Substitutions in a minibinder designed against a Gracilibacteria arginase

The starting design was a 93-residue minibinder with a fold rich in β-strands, and it could not be placed on its target with any confidence. The target was an arginase from an unclassified Candidatus Gracilibacteria organism, and the sequence used may represent one domain of the protein. All structures and binding effects described here were predicted by computation, and none was measured in a laboratory.

Target sequence: MYKSLYHFTQNLGNNALSYDERAKILGKNPSLVIPKRIFGTIDDVRISEKNMVFEEVENGKLKSCFGLENFVNISFPNLPEIIVFDNHNHALFFWCEAIQGGILEPNFELIHIDEHSDLWANENIFDPSQIANLEYVWDFTNFSCNVGNYIVPAIRAGIVGKMIRIENEFQLNENLDYTPAKNSVLNLDLDFFSPDLSHIDDNKKIACIKNLLKKVKYVTICTSPYFIEQGRALTILRRIITEITTEQN

Starting binder sequence: RTLERSYALQADDRPFILELYEDDDGDFSFDVDVYRNGDRESFVLDLDVDSLDDATNDVVADAILEAIKRVLPDAEFAVRVYDDGLVDVYRIR

Predicted complex (target, then binder):
């Protein structure tokens, strides 16, 4: 599970919202990958020139998105563990890994910062007896979820207990000083910084994120290749990490 | 029974999952699951439509609002359902 680069050999929709239409255009299986996870620093979070992780059809044309070279687990003194990955559905695996490892308990409070709710329905049912079976969880995450429907199975399975949504300026303003539960996760999609939300001051977004980073038990961050330009996503991420580590001194 | 559609939303701190079924008699209803810290409360909400095509986004939004009101009767919400099945919920009072 995330120990080596995985190549998709089937036309599955876990990373492409319109995979049926894409399959018709290509006439073959997708050439998508799942990067491996490493333990490292912010400097190890790099855009790949080779790892195509998401494809979508726009106006009859195929749009292919490159993701990260590797997923990166980052540890800091006196801050929660952070895992950085590309497509948001991978968060489900890392939540279960954190539960199995004793960092999180089931029914955690999810603080979801995203341009999107990721609350699309999913007909696939996560077996709640399998939360600690990381082989099962990896398979469910990558073959039964897409980037928008991974949370509903987690609610049904008792992984996520309560959700705080920060997806617009009103919700951001309501939650600037929010104090999370002890058993909590910050689930950050960097597409919150996309041009569609440029009317919201980046400094305000970052201030809210930094407040939560100091208080939650675990952090999952996706770079969201289809929904935000990756250079900008990584610039924002590096700024957040630099600021919070400087301030901890 | 046949599962026709699924919707997910959150009102306040309560996640809701609604599944629209058509039974063998052609009657439509939602199975509604409401969550709090993994605990589930469930009920059925009848939908008075003659066909799936009549379960428009506005009809579904009204049913969702009724489901929310059953669980959170002291609050007032607005609900919007989009063509892709996404549901927005806003607390008014």
């Amino acid at each position: 599970m995330y120990k080596s680069l995985y190549h998709f050999t089937q036309n599955l929709g876990n990373n492409a919202l319109s995979y049926d239409e894409r399959a018709k255009i290509l006439g073959k299986n997708p050439s998508l990958v799942i990067p491996k996870r490493i333990f490292g620093t912010i400097d190890d979070v790099r855009i790949s020139e080779k790892n195509m992780v998401f494809e979508e059809v726009e106006n009859g044309k195929l749009k292919s998105c490159f993701g990260l070279e590797n997923f990166v687990n980052i540890s800091f003194p006196n801050l929660p563990e952070i895992i950085v990955f590309d497509n948001h559905n991978h968060a489900l695996f890392f939540w279960c890994e954190a539960i199995q490892g004793g960092i999180l308990e089931p029914n955690f409070e999810l603080i979801h910062i995203d341009e999107h709710s990721d609350l699309w329905a999913n007909e696939n049912i996560f077996d709640p007896s399998q939360i600690a079976n990381l082989e099962y969880v990896w398979d469910f995450t990558n073959f039964s979820c897409n980037v928008g429907n991974y949370i509903v199975p987690a609610i049904r399975a008792g992984i996520v207990g309560k959700m705080i949504r920060i997806e617009n300026e009103f919700q951001l303003n309501e939650n600037l000083d929010y104090t999370p539960a002890k058993n909590s996760v910050l689930n950050l999609d960097l597409d919150f910084f996309s041009p569609d939300l440029s009317h919201i001051d980046d400094n305000k977004k970052i201030a809210c994120i930094k407040n939560l980073l100091k208080k939650v038990k675990y952090v999952t961050i996706c770079t969201s290749p289809y929904f935000i330009e990756q250079g900008r996503a990584l610039t924002i991420l590096r700024r957040i990490i630099t600021e919070i580590t400087t301030e901890q001194n | 029974r046949t599962l026709e559609r699924s919707y997910a939303l959150q009102a306040d701190d309560r996640p809701f999952i609604l599944e629209l079924y058509e039974d063998d008699d052609g009657d439509f209803s939602f199975d509604v699951d409401v969550y709090r810290n993994g605990d589930r409360e469930s009920f059925v909400l009848d939908l008075d439509v003659d066909s799936l095509d009549d379960a428009t986004n506005d009809v579904v939004a009204d049913a969702i609002l009724e489901a929310i009101k059953r669980v959170l009767p002291d609050a007032e919400f607005a609900v919007r359902v989009y063509d892709d099945g996404l549901v927005d919920v806003y607390r008014i009072r």

Each variant was made from the best design so far and compared with it. All substitutions were in the binder.

1. G38R, in a binder loop, was predicted to be deleterious. It exchanged the most flexible residue for a long, positively charged one. Neither design had a well-defined position on the target, so the loss could not be traced to a contact. G38 was retained.

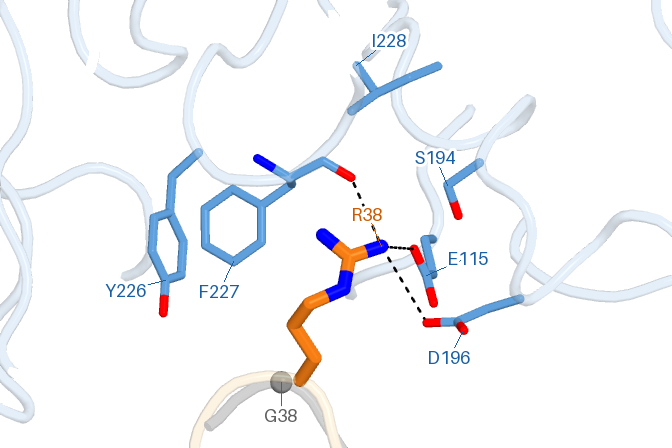
G38R, with the old binder laid onto the new pose near target E115, S194, D196, Y226, F227 and I228; in the close-ups, old side chains are gray, new ones orange and target residues blue. Only one of the repeated predictions is pictured each time, with dashes for its possible hydrogen bonds; the discussion ignores those that don't recur across predictions.

2. A8V, in the binder's first strand, was computed to be neutral. Valine is larger than alanine and generally suits strands, but the binder's placement remained uncertain, so the variant revealed little about the space around this position. It was not carried forward.

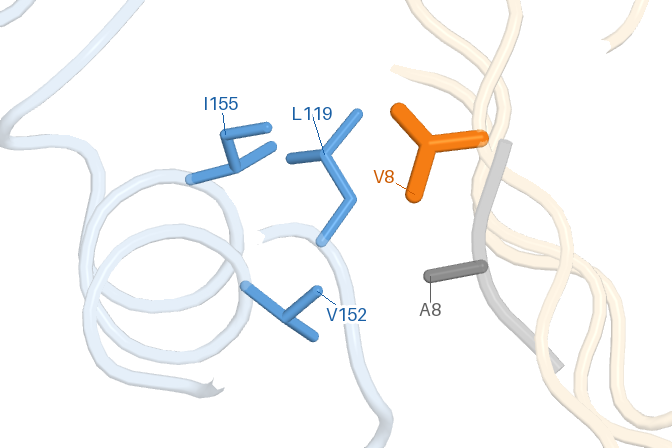
A8V, shown with target L119, V152 and I155.

3. With E19Y, in the second strand, the modelled interaction got weaker. An aromatic ring replaced a negative charge, but no dependable pose was available before or after to show why this mattered. The glutamate stayed.

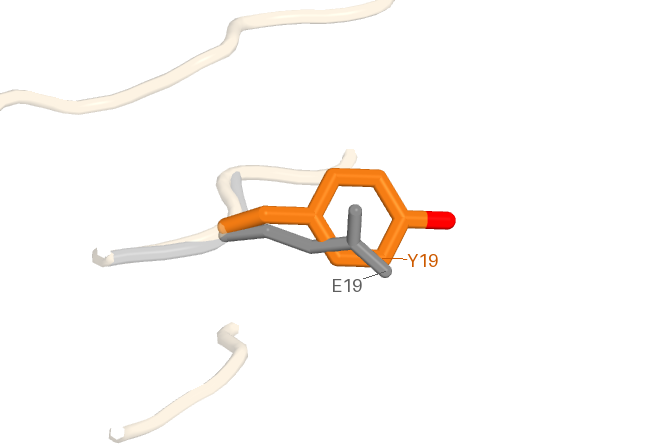
E19Y, with the old binder laid onto the new pose and no target residue close enough to be drawn.

4. The combination of A8L, E19D and N37L was computed to be unfavorable. It enlarged a side chain in the first strand, shortened an acidic one in the second and made a polar loop residue hydrophobic. The binder still had no settled position, and the loss could not be assigned to any one substitution. All three were discarded.

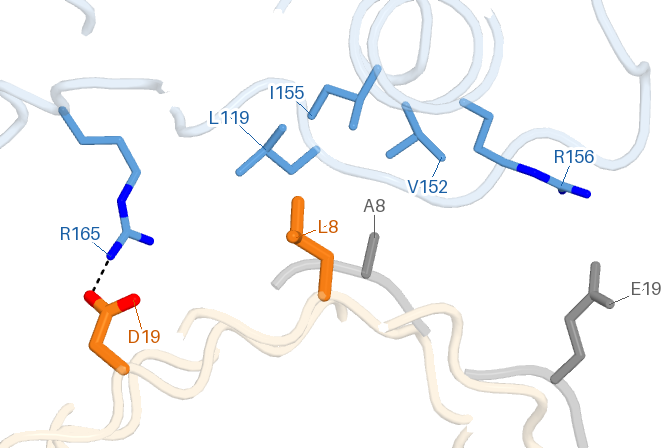
A8L and E19D, shown with target L119, V152, I155, R156 and R165.

5. Y35D, in the third strand, was predicted to diminish binding. Aspartate lacks tyrosine's broad packing surface and is generally less suited to strands. Either property could have contributed, but the pose was again too uncertain to tell. The starting design remained the best so far.

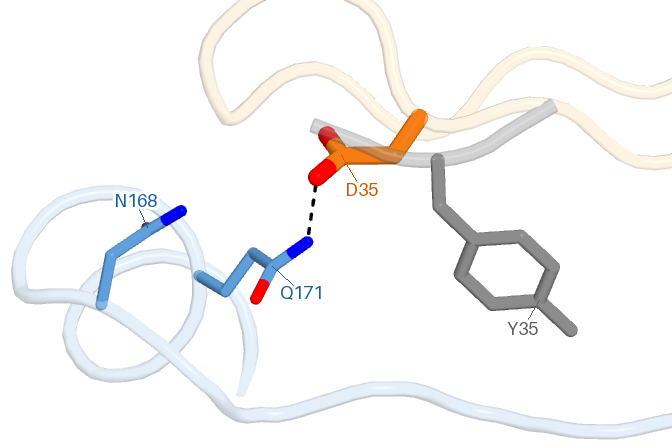
Y35D, with the old binder laid onto the new pose near target N168 and Q171.

6. P15F, in the second strand, was predicted to boost binding greatly. The binder now took up a well-defined position, with F15 packed against target I155, in a helix, and K162 and M163, in a strand. The aromatic ring probably provided a hydrophobic anchor against isoleucine, methionine and the hydrocarbon portion of lysine. Removing proline also restored a backbone NH group, which may have helped the binder's strand pair with its neighbor. This variant became the best design so far.

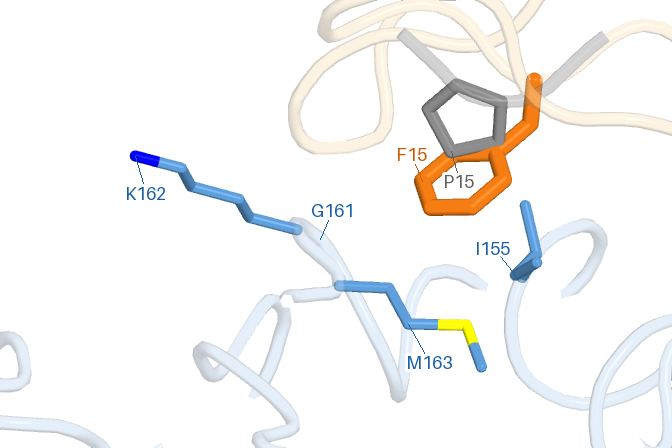
P15F, shown with target I155, G161, K162 and M163.

7. Y90E, in the sixth strand, was computed to be favorable. Neither tyrosine nor glutamate made a persistent contact with the target, so the interface did not explain the gain. An indirect effect on the binder's fold or surface charge was possible. Y90E was carried forward alongside P15F.

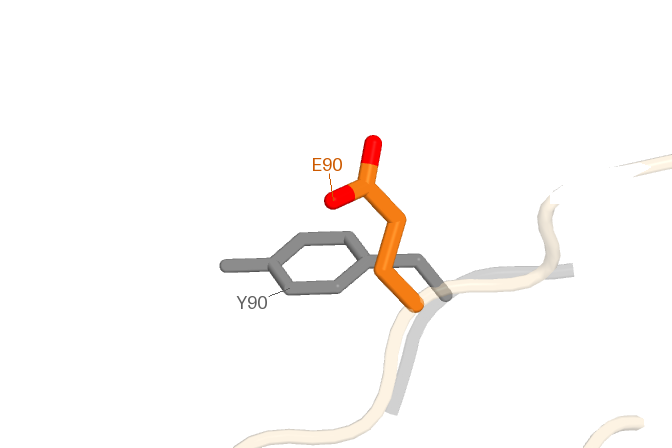
Y90E, with no target residue close enough to be drawn.

8. When A8Q, F15M and D33Q were made together, the modelled interaction got much weaker. Beforehand, binder A8 had packed against target V152, F15 had rested on I155, K162 and M163, and D33, in the third strand, had formed a salt bridge with target R156. Afterward, the binder could no longer be placed reliably. The variant put a larger polar group at a hydrophobic contact, exchanged a rigid ring for a flexible chain and removed the charge needed for the salt bridge. Any of these could have been costly, and their effects were not separated. None was kept.

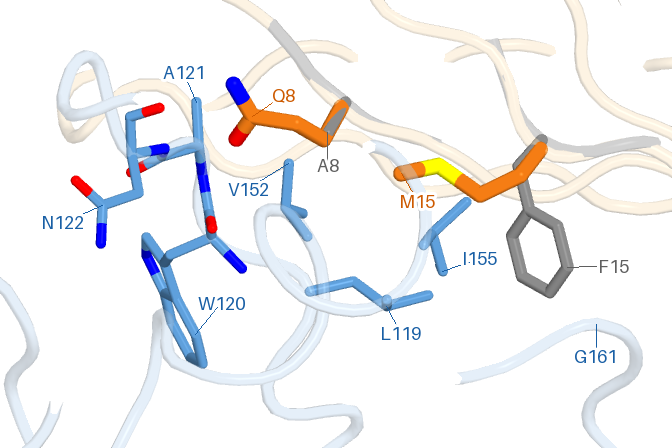
F15M and A8Q, with the variant laid onto the earlier design's pose beside target L119, W120, A121, N122, V152, I155 and G161.

9. Y7F, in the first strand, was inferior by the score. Both rings only grazed target A121, so the contacts offered no explanation. The sole chemical difference was the hydroxyl group, which may have served the binder's own structure or its interaction with water. Y7 was retained.

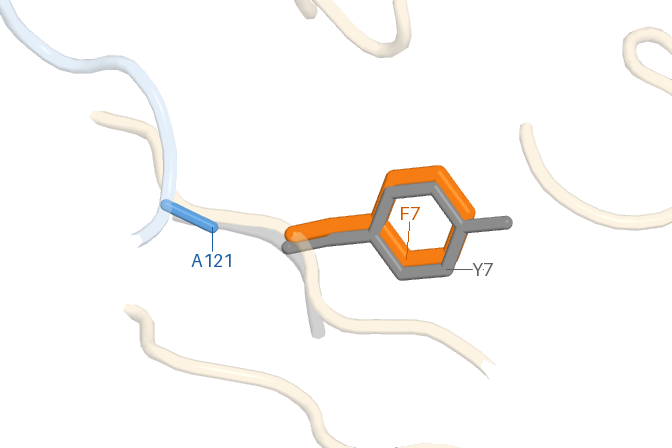
Y7F, shown with target A121.

10. S6M, I17V and D39E were together predicted to be beneficial. In the first strand, binder S6 had made only a marginal contact with target A121, whereas M6 packed along the loop residues A121, N122 and E123. A long, flexible side chain plausibly covered this stretch better than serine could. In the second strand, I17 had packed against target V152 and R156, and the smaller V17 kept only R156. Position 39, in the fourth strand, had no lasting target contact with either acidic residue. Elsewhere, binder Y35 gained a hydrogen bond to target R156, while F15 lost its packing against K162. The added packing and hydrogen bond may have outweighed the losses, although no single substitution could be credited. All three entered the best design so far.

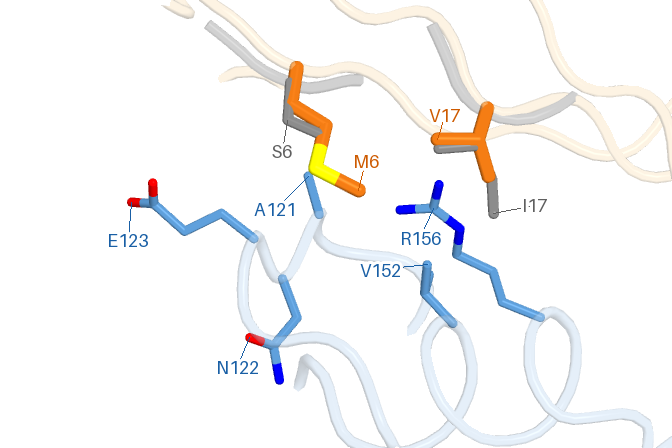
S6M and I17V, shown with target A121, N122, E123, V152 and R156.

11. The set L3Y, Y35W and N37H was computed to be highly unfavorable. In the first strand, binder L3 had brushed target E123, and Y3 made no stable contact. W35 packed against target I155 and R156 as Y35 had, but it lacked the hydroxyl group, and the hydrogen bond to R156 disappeared. H37 preserved the backbone-to-backbone hydrogen bond between its loop and target G161, and added packing against K162. Three other interactions were lost: the packing of binder M6 on target E123, the salt bridge from D33 to R156 and the hydrogen bond from the G38 backbone to N107. The bulkier side chains may have shifted the binder enough to disrupt this polar network, but their individual roles were unresolved. The variant was set aside.

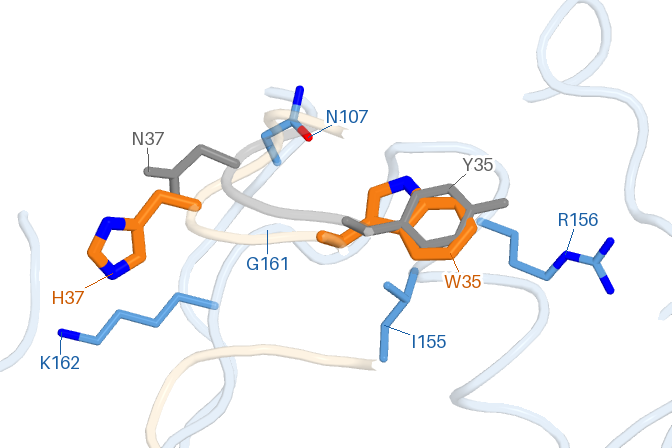
Y35W and N37H, shown with target N107, I155, R156, G161 and K162.

12. L86M, in the sixth strand, left the predicted binding essentially unchanged. Both leucine and methionine packed against W120, in a target loop. The tryptophan appeared to accept either of these similarly sized hydrophobic partners. L86 was kept.

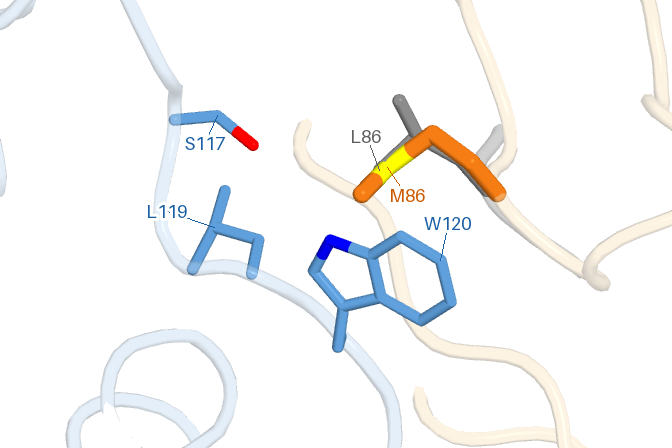
L86M, shown with target S117, L119 and W120.

13. D84F, in a binder loop, was predicted to be deleterious. D84 had formed a hydrogen bond with target W120, whereas phenylalanine, whose side chain cannot make that bond, found no consistent contact. Binder F15 regained its packing against target K162, which evidently did not compensate. The result suggested that a polar partner for W120 was more useful here than an additional aromatic ring. D84 was retained.

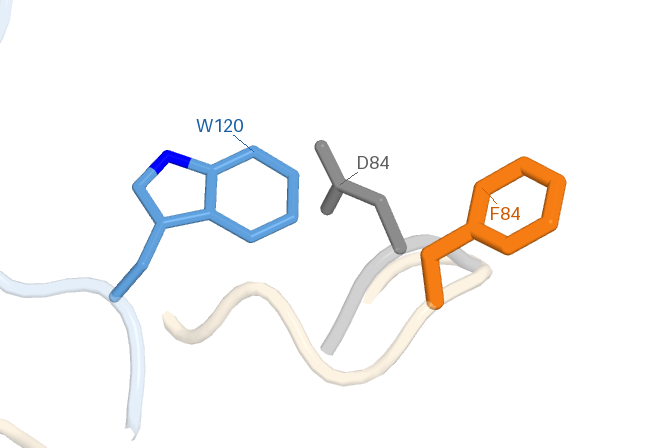
D84F, shown with target W120.

14. A8I, in the first strand, was predicted to diminish binding sharply. Alanine had packed against target V152, and isoleucine touched both V152 and A121, so an extra contact accompanied a much poorer result. A likely explanation was crowding between the target's helix and loop. This was consistent with the losses in the variants containing leucine or glutamine here, although those carried other substitutions. Valine had been neutral, but only in a binder that lacked a defined pose. A8 was retained.

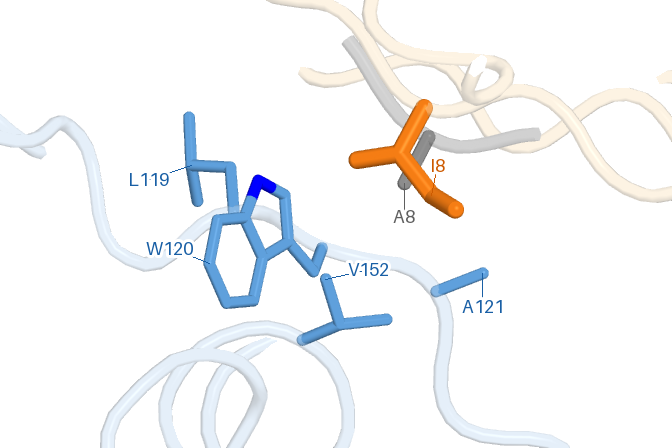
A8I, shown with target L119, W120, A121 and V152.

The best design overall was variant 10, which carried S6M, P15F, I17V, D39E and Y90E. It was far superior to the starting design by the score, and its interface was predicted with confidence.

Final binder sequence: RTLERMYALQADDRFFVLELYEDDDGDFSFDVDVYRNGERESFVLDLDVDSLDDATNDVVADAILEAIKRVLPDAEFAVRVYDDGLVDVERIR

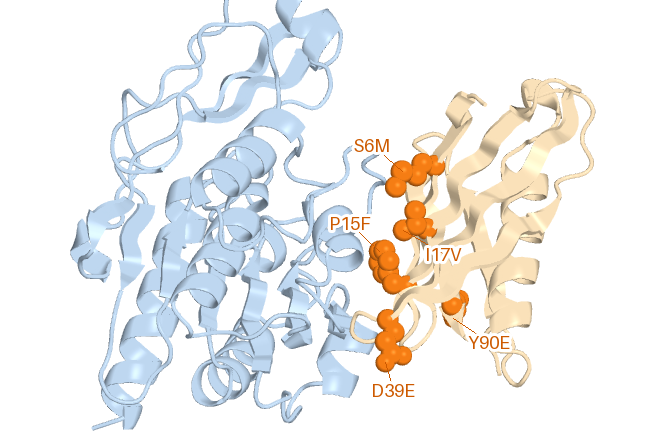
The whole final complex, with the target in pale blue, the binder in pale orange and the side chains that differ from the start as orange spheres.

The predictions favored a binder that combined hydrophobic packing on the target helix bearing V152, I155 and R156 with polar contacts around it. The clearest preference was for phenylalanine over proline at binder position 15, against target I155. Position 8, against V152, appeared to need a small side chain such as alanine. Target R156 was engaged by salt bridges from binder E19 and D33, packing from V17, and both packing and a hydrogen bond from Y35, which also rested on I155. This arrangement pointed to acidic residues at positions 19 and 33 and tyrosine at 35.

Along the target loop from W120 to E123, the favored design had methionine at position 6, a hydrogen-bonding aspartate at 84 and a medium-sized hydrophobic residue at 86, where leucine and methionine were comparable. Further hydrogen bonds linked binder Q10 to the backbone of target M163, the N37 backbone to that of G161, and the G38 backbone to N107. With little or no target contact, tyrosine at 7 and glutamate at 90 were also preferred, for reasons that remained unclear. The predictions argued against bulk at position 8, phenylalanine at 84 and combinations that disrupted the polar contacts to R156, even when a substitution added packing elsewhere.